Interviewer: The target is an excisionase family DNA binding protein from Pseudonocardia: MSSCGSSASNRIDPVADRAEHAAVGRPDDQPLLTTAELARRLNVTSGTVQRWVRTGRIRPTLVTPGNQFRFNLDDVLEQLSQPRKRPD

The starting binder is a 118-residue nanobody: QVQLQESGGGLVQAGGSLRLSCAASAALTRNTLTGWYRQAPGKERAAAAAAVGENTTVAADSVKGRFTISRDNAKNTVYLQMNSLKPEDTAVYYCAAQHLADLERRYWGQGTQVTVSS

Structure prediction before any mutation:
């Protein structure tokens, strides 16, 4: 009995709290940007950003309850960097 | 038309560093998206890093923290600083540029080989 080494089990699982849905590889603390903020960061007009969304060239990260777009800058740059795909 | 010329590729030992350069034949404006892409044998071309202006950059997760894109507007040149290189970084690296006001056209360089030996 005493030599059983029935180890007290791994209790690290509480930290597994969402490791699987946060295991994307980068902890992302970047604030989401409004349309105007994104436009300033990319040196384009807000109208250009709005056209990109309207034509499907980029997708917002989320839409707030007040129907405002929010963007993750990295996601936008990645989408703009993709080879041209079929637009919707 | 904008022509892009990469340079700086070569053979480097794992853990080493290399800096790629991409010279553009026309001015890179503040709303030009520039980027470095790479294609390993048998794989699709994938973005490694991209930049708009001087301050807005992104890097792919696989190279984040190791690769840094930068730009010298006076020389119309884009750089990719590659540190802590791994054999899996072996690929042909391509420079690309795209004006954000006109997403219909993307310009590509001819590519430069980077080989990382273990």
């Amino acid at each position: 009995m005493s030599s059983c080494g029935s180890s007290a089990s791994n209790r690290i699982d509480p930290v597994a709290d969402r490791a699987e849905h946060a295991a994307v590889g980068r902890p992302d603390d970047q604030p989401l940007l409004t349309t105007a903020e994104l436009a300033r960061r990319l040196n384009v007009t807000s109208g250009t950003v709005q056209r990109w969304v309207r034509t499907g060239r980029i997708r917002p990260t989320l839409v707030t309850p007040g129907n405002q777009f929010r963007f993750n800058l990295d996601d936008v740059l990645e989408q703009l960097s993709q080879p041209r795909k079929r637009p919707d | 038309q904008v022509q892009l010329q990469e340079s700086g590729g070569g053979l480097v030992q794992a853990g080493g560093s290399l800096r790629l350069s991409c010279a553009a034949s026309a001015a890179l404006t503040r709303n030009t998206l520039t980027g470095w892409y790479r294609q390993a044998p048998g794989k699709e071309r994938a973005a490694a890093a991209a930049a708009v202006g001087e301050n807005t950059t992104v890097a792919a997760d696989s190279v984040k923290g190791r690769f840094t894109i930068s730009r010298d507007n006076a020389k119309n040149t884009v750089y990719l600083q590659m540190n802590s290189l791994k054999p899996e970084d072996t690929a042909v690296y391509y420079c690309a540029a795209q004006h954000l006001a006109d997403l219909e056209r993307r310009y590509w360089g001819q590519g430069t080989q980077v080989t990382v030996s273990s």

Where do they meet?

Designer: On a largely helical surface, where the target's hydrophobic Leu42, Val44, Trp52, Leu73, Leu77 and Leu80 lie among charged residues such as Arg41, Arg57 and Asp74. The binder uses its three CDR loops and some framework. Numbering is sequential along each chain, not an antibody scheme. Every structure and binding outcome here is computed, not measured.

Interviewer: Does A101L+R106W, in CDR3, do anything to predicted binding at all?

Designer: Yes, it strengthens it in the prediction. Ala101 only grazes target Arg51, whereas leucine reaches target Val44. Arg106 hydrogen-bonds to the target backbone from Leu80 to Gln82 but sits near the like-charged Arg57; tryptophan instead rests on target Ser81 and Pro83. Added packing and relief of repulsion may both help. Both replacements are kept.

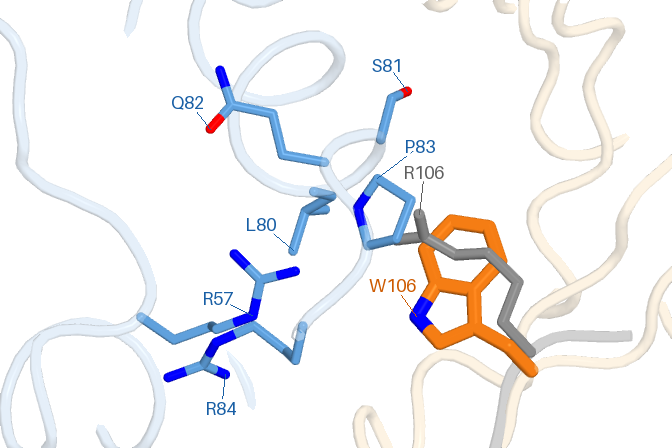
R106W beside target Arg57, Ser81 and Pro83, with the old side chain gray, the new one orange and target residues blue. The close-ups each come from a single predicted structure, whose polar contacts are dashed; only those that persist from model to model count as bonds in the text.

Interviewer: Is the L33I variant, in CDR1, predicted to bind less well than the running best?

Designer: Yes, less well. Leu33 lies against target Leu80, and with isoleucine the binder cannot be placed reliably. Branching nearer the backbone may spoil the fit. Leucine stays.

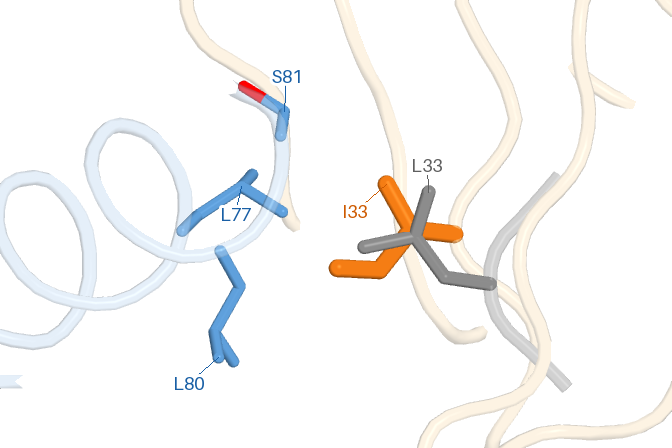
L33I with target Leu77, Leu80 and Ser81.

Interviewer: Would ordering R30A+T57S+E104D, one replacement per CDR, give me a better binder?

Designer: Yes, a better one is predicted, and all three carry forward. Ala30 keeps arginine's backbone hydrogen bond and packing with target Asn43. Ser57, like threonine, skims target Asp74 and Leu77, while Asp104 loses glutamate's salt bridge to target Arg84. The binder shifts, but these contacts don't explain the gain.

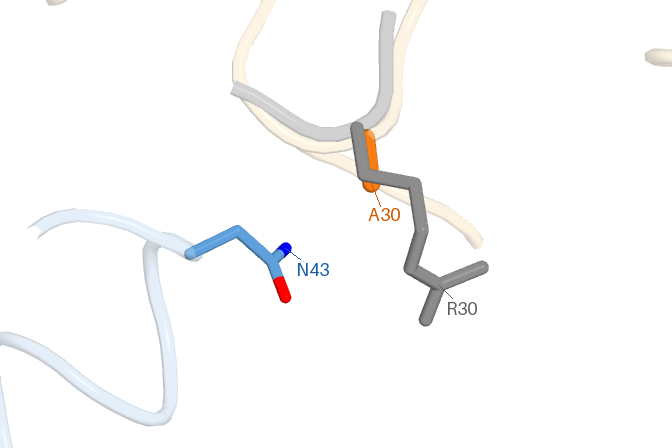
R30A beside target Asn43.

Interviewer: Say what A30S+L100G+L103T, in CDR1 and CDR3, does to the interaction.

Designer: It greatly loosens the modelled interaction and is dropped. Ser30 loses the hydrogen bond to target Asn43. Glycine removes Leu100's packing against target Val44 and Trp52, and Thr103 only brushes target Arg57, where leucine covers Trp52, Arg57 and Leu80. Binder Leu101 moves onto Trp52, apparently too little to offset the lost hydrophobic contact.

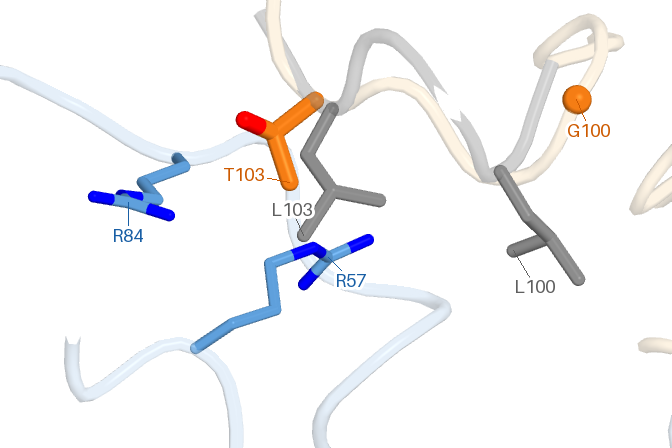
L103T and L100G with target Arg57 and Arg84, the old binder laid onto the new pose.

Interviewer: How would you describe the impact of L103Q alone?

Designer: Negligible, the prediction suggests. Glutamine stays against target Arg57 but gives up Trp52 and Leu80, and binder Leu101 leaves target Val44. Leu103's broader contact therefore seems dispensable, though the running best retains it.

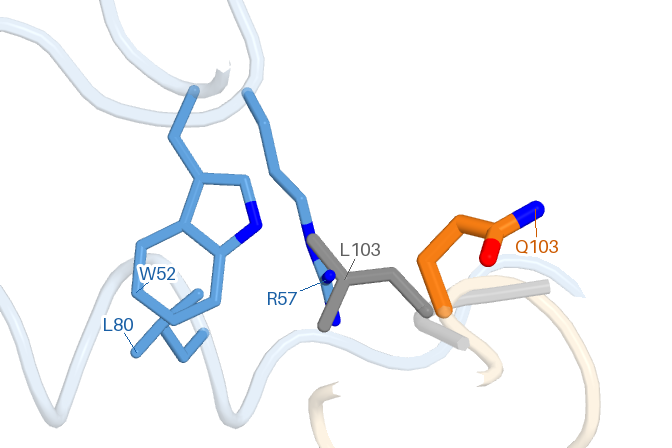
L103Q with target Trp52, Arg57 and Leu80.

Interviewer: Could N31E+A50Y+A59H, in CDR1 and CDR2, boost predicted affinity?

Designer: No, predicted binding falls sharply, so none is kept. Glu31 loses asparagine's contact with target Asn43, and position 59 has no steady partner either way. Unlike alanine, Tyr50 presses on target Leu80 and Ser81, hydrogen-bonding to the Leu80 backbone. CDR3 gains contacts too, but binder Leu33 loses those same two residues and Ala30 its hydrogen bond. The bulky tyrosine may displace Leu33.

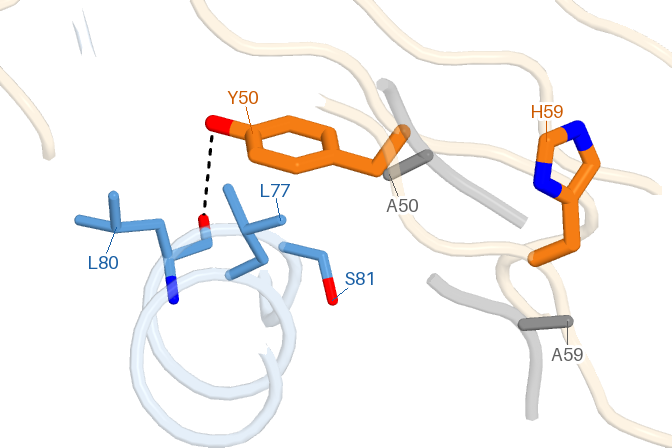
A50Y and A59H with target Leu77, Leu80 and Ser81.

Interviewer: Does L100F+L103R, in CDR3, change anything?

Designer: Yes, it weakens predicted binding greatly and is discarded. Both leucines contact target Trp52 in the running best, while the variant has no dependable placement. Phenylalanine may be too bulky, or arginine may be repelled by target Arg57.

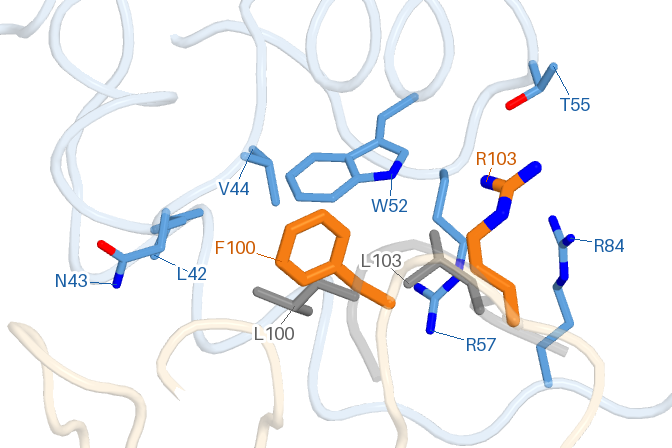
L100F and L103R laid onto the earlier pose, near target Val44, Trp52 and Arg57.

Interviewer: Is L100I+L103V expected to bind less well than the running best?

Designer: Yes, far less well, so the leucines remain around target Trp52. No trustworthy bound arrangement emerges. Both new residues are hydrophobic but branch close to the backbone, suggesting that shape matters at one or both positions.

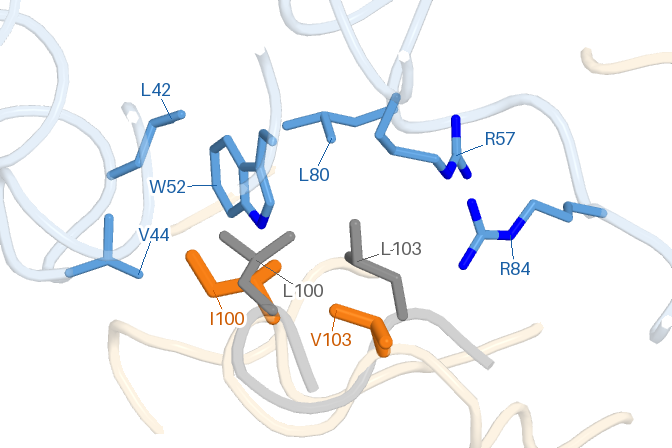
L100I and L103V laid onto the earlier pose, near target Val44, Trp52 and Leu80.

Interviewer: Would T56I+V58I, in CDR2, give me a better binder than I have now?

Designer: Yes, a better binder by prediction, and it becomes the running best. Ile56 keeps threonine's contacts with target Leu73 and Leu77 and adds Arg41. Ile58, like valine, meets target Asp74, Leu77 and Glu78. Larger hydrophobic side chains plausibly cover this helix more fully. As the binder shifts, its Leu103 gains a backbone hydrogen bond to target Arg57, and its Ala30 loses the one to Asn43.

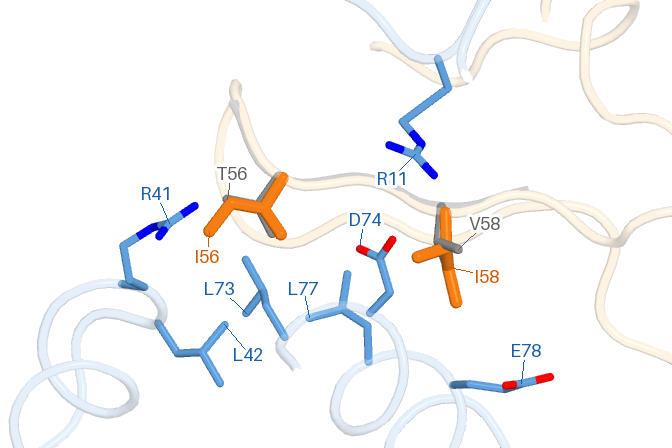
V58I and T56I with target Arg41, Leu73, Asp74, Leu77 and Glu78, the old binder laid onto the new pose.

Interviewer: Say what L33K, in CDR1, does to the interaction.

Designer: It loosens the computed interaction severely. Leu33 nestles against target Leu80 and Ser81, whereas lysine leaves the binder's position unresolved. Burying a charge there is probably costly, and leucine stays.

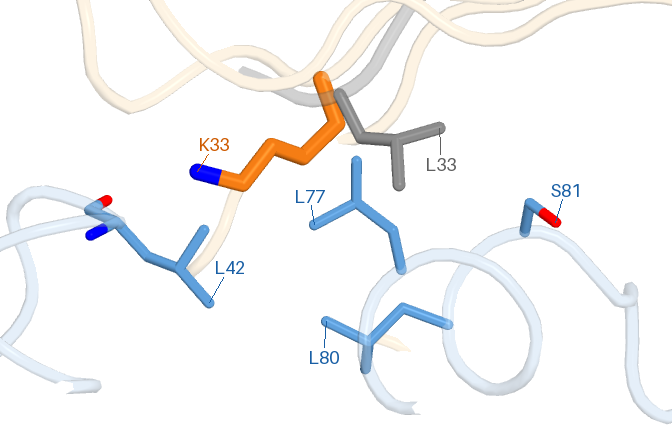
L33K laid onto the earlier pose, near target Leu42, Leu77, Leu80 and Ser81.

Interviewer: What is the impact of A30G+I56L+I58V, in CDR1 and CDR2?

Designer: Most likely negligible, as modelled. Gly30 only grazes alanine's partner, target Asn43. Leu56 keeps target Arg41 and Leu73 but loses Leu77, and Val58 loses target Glu78. Binder Leu103's backbone hydrogen bond also goes. These losses seem tolerable together, and the running best stands.

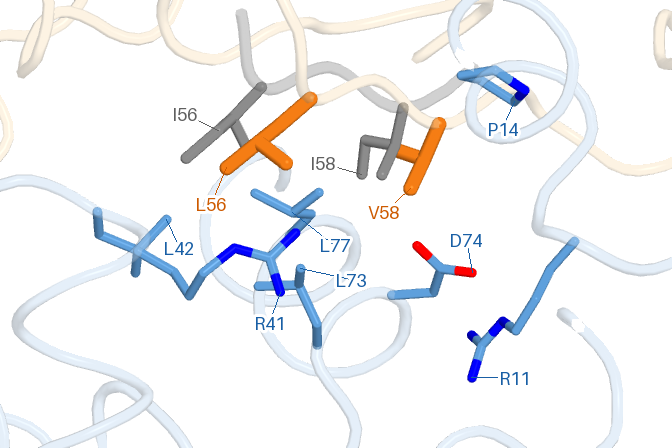
I58V and I56L with target Arg41, Leu73, Asp74 and Leu77.

Interviewer: Could Q98V, in CDR3, boost predicted affinity?

Designer: Yes, a boost is predicted, and valine is carried forward. Gln98 hardly reaches target Leu80, and valine has no steady target contact, so contacts don't explain this. The binder shifts, perhaps because valine alters how the loop sits.

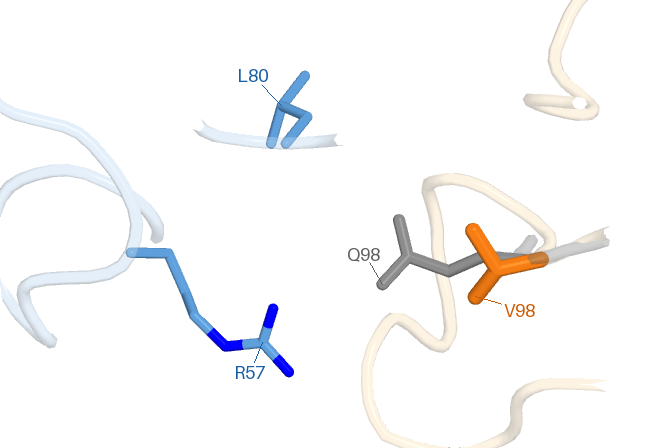
Q98V with target Arg57 and Leu80.

Interviewer: Does I58M+L103A, in CDR2 and CDR3, do anything at all?

Designer: Yes, it weakens predicted binding a great deal, and neither is kept. Met58 holds target Leu77 and Glu78 but loses Asp74. Ala103 loses target Leu80 and scarcely reaches Trp52 and Arg57, while binder Leu100 comes off target Val44. Either replacement could be responsible.

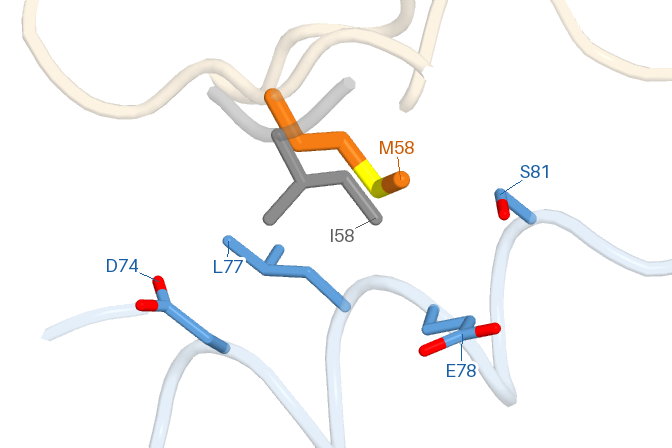
I58M with target Asp74, Leu77, Glu78 and Ser81.

Interviewer: Is V52I+L103W, in those same loops, predicted to bind less well than the running best?

Designer: Yes, less well, so it is set aside. Binder Val52 spans target Leu42 and Leu77, but isoleucine keeps only Leu77. Trp103 retains target Arg57 and Leu80 while losing Trp52. Binder Trp106 gains target Gln82, yet the extra bulk at either position may unsettle the fit.

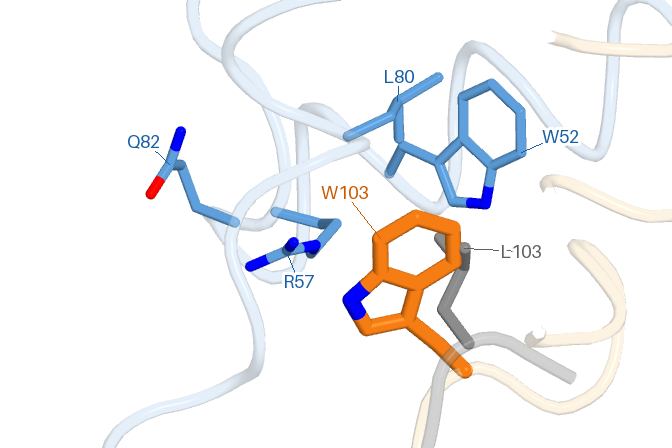
L103W with target Trp52, Arg57, Leu80 and Gln82.

Interviewer: Would ordering N31D+L103P, in CDR1 and CDR3, give me a better binder?

Designer: No, an equivalent one is expected, and the running best is unchanged. Asp31 touches target Asn43 without asparagine's hydrogen bond. Pro103 loses target Trp52 and Leu80 but holds Arg57 through packing and a backbone hydrogen bond. New backbone hydrogen bonds from binder Leu100 and Leu101 to target Trp52 and Arg51, respectively, may compensate.

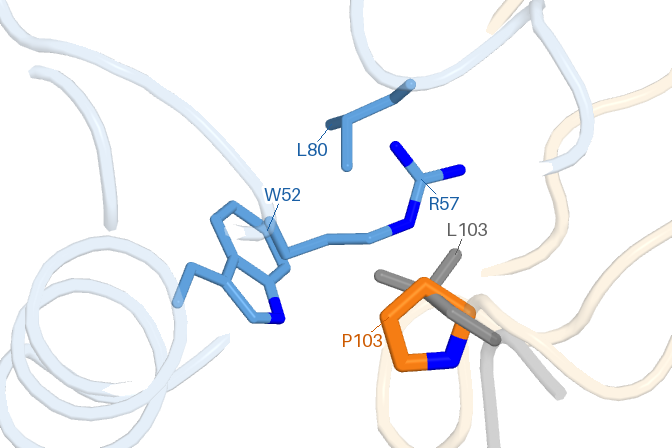
L103P with target Trp52, Arg57 and Leu80.

Interviewer: Say what L101V+L103T, in CDR3, does to the interaction.

Designer: Nothing notable; the modelled interaction holds, and neither is adopted. Val101 trades leucine's packing against target Val44 and Thr48 for a backbone hydrogen bond to Arg51. Thr103 leaves target Trp52 and Leu80 but hydrogen-bonds to Arg57, and binder Leu100's backbone bonds to Trp52. Polar contacts appear to offset the lost packing.

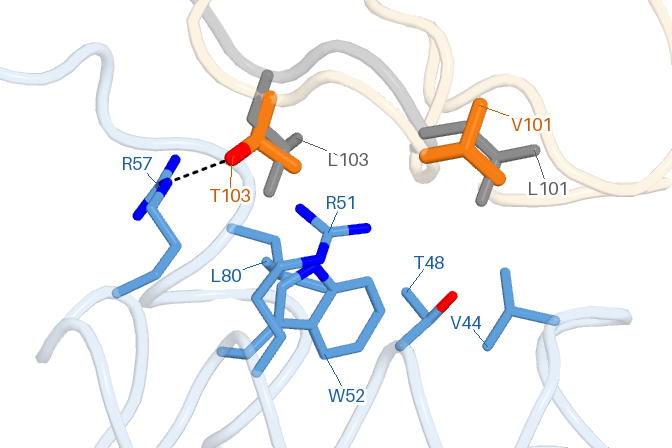
L103T and L101V with target Val44, Thr48, Arg51, Trp52 and Arg57.

Interviewer: How would you describe the impact of L100N+L101V+W106F, all in CDR3?

Designer: Strongly negative in the prediction, so it is dropped. No credible complex remains to inspect. Asparagine puts a polar group where Leu100 meets target Val44 and Trp52, a plausible cause. However, Val101 also offers less surface to target Val44 and Thr48, as does Phe106 to target Ser81 and Pro83.

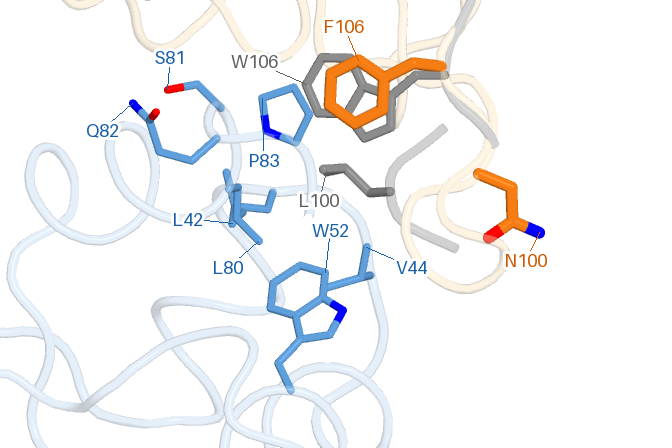
W106F and L100N laid onto the earlier pose, near target Val44, Trp52, Ser81 and Pro83.

Interviewer: Could N55G, in CDR2, boost predicted affinity?

Designer: No, predicted binding stays about level, and asparagine remains. Neither residue steadily contacts the target. Elsewhere, binder Leu33 gains target Leu77, binder Ile56 loses it, and binder Val52 loses target Leu42, with little apparent net effect.

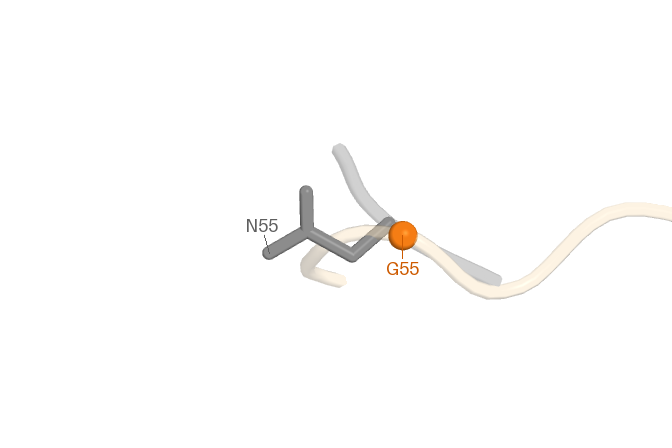
N55G, with no target residue close enough to be drawn.

Interviewer: Which design is best overall?

Designer: The one carrying R30A+T56I+T57S+V58I+Q98V+A101L+E104D+R106W, which has a confidently modelled interface and is predicted to bind far better than the start: QVQLQESGGGLVQAGGSLRLSCAASAALTANTLTGWYRQAPGKERAAAAAAVGENISIAADSVKGRFTISRDNAKNTVYLQMNSLKPEDTAVYYCAAVHLLDLDRWYWGQGTQVTVSS

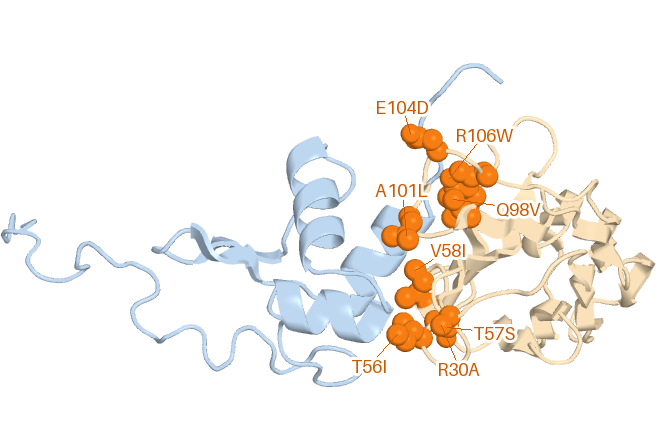
The whole final complex, target pale blue and binder pale orange, with side chains that differ from the start as orange spheres.

Interviewer: So what does this target want from a binder?

Designer: The predictions favor well-fitted hydrophobic side chains. Binder Leu33 covers target Leu80 and Ser81. Binder Leu100 and Leu101 cover target Val44, Thr48 and Trp52, and binder Trp106 rests on target Ser81 and Pro83. In CDR2, Val52, Ile56 and Ile58 gather around target Leu77. Valine is favored at binder position 98 despite having no steady contact. Polar support comes from binder Asn31 and Tyr37, which hydrogen-bond to the target backbone at Asn43 and Ser81, and from binder Asp104, which pairs with target Arg86.

Binder position 103 is more forgiving: glutamine, proline and threonine each appear in a variant that holds level while staying against target Arg57. The predictions disfavor isoleucine and especially lysine at 33. They also argue for keeping Leu100, since every variant replacing it fares far worse, although none changes it alone. Bulk at 50 and alanine, valine, arginine or tryptophan at 103 deserve caution too, on evidence from combined replacements only.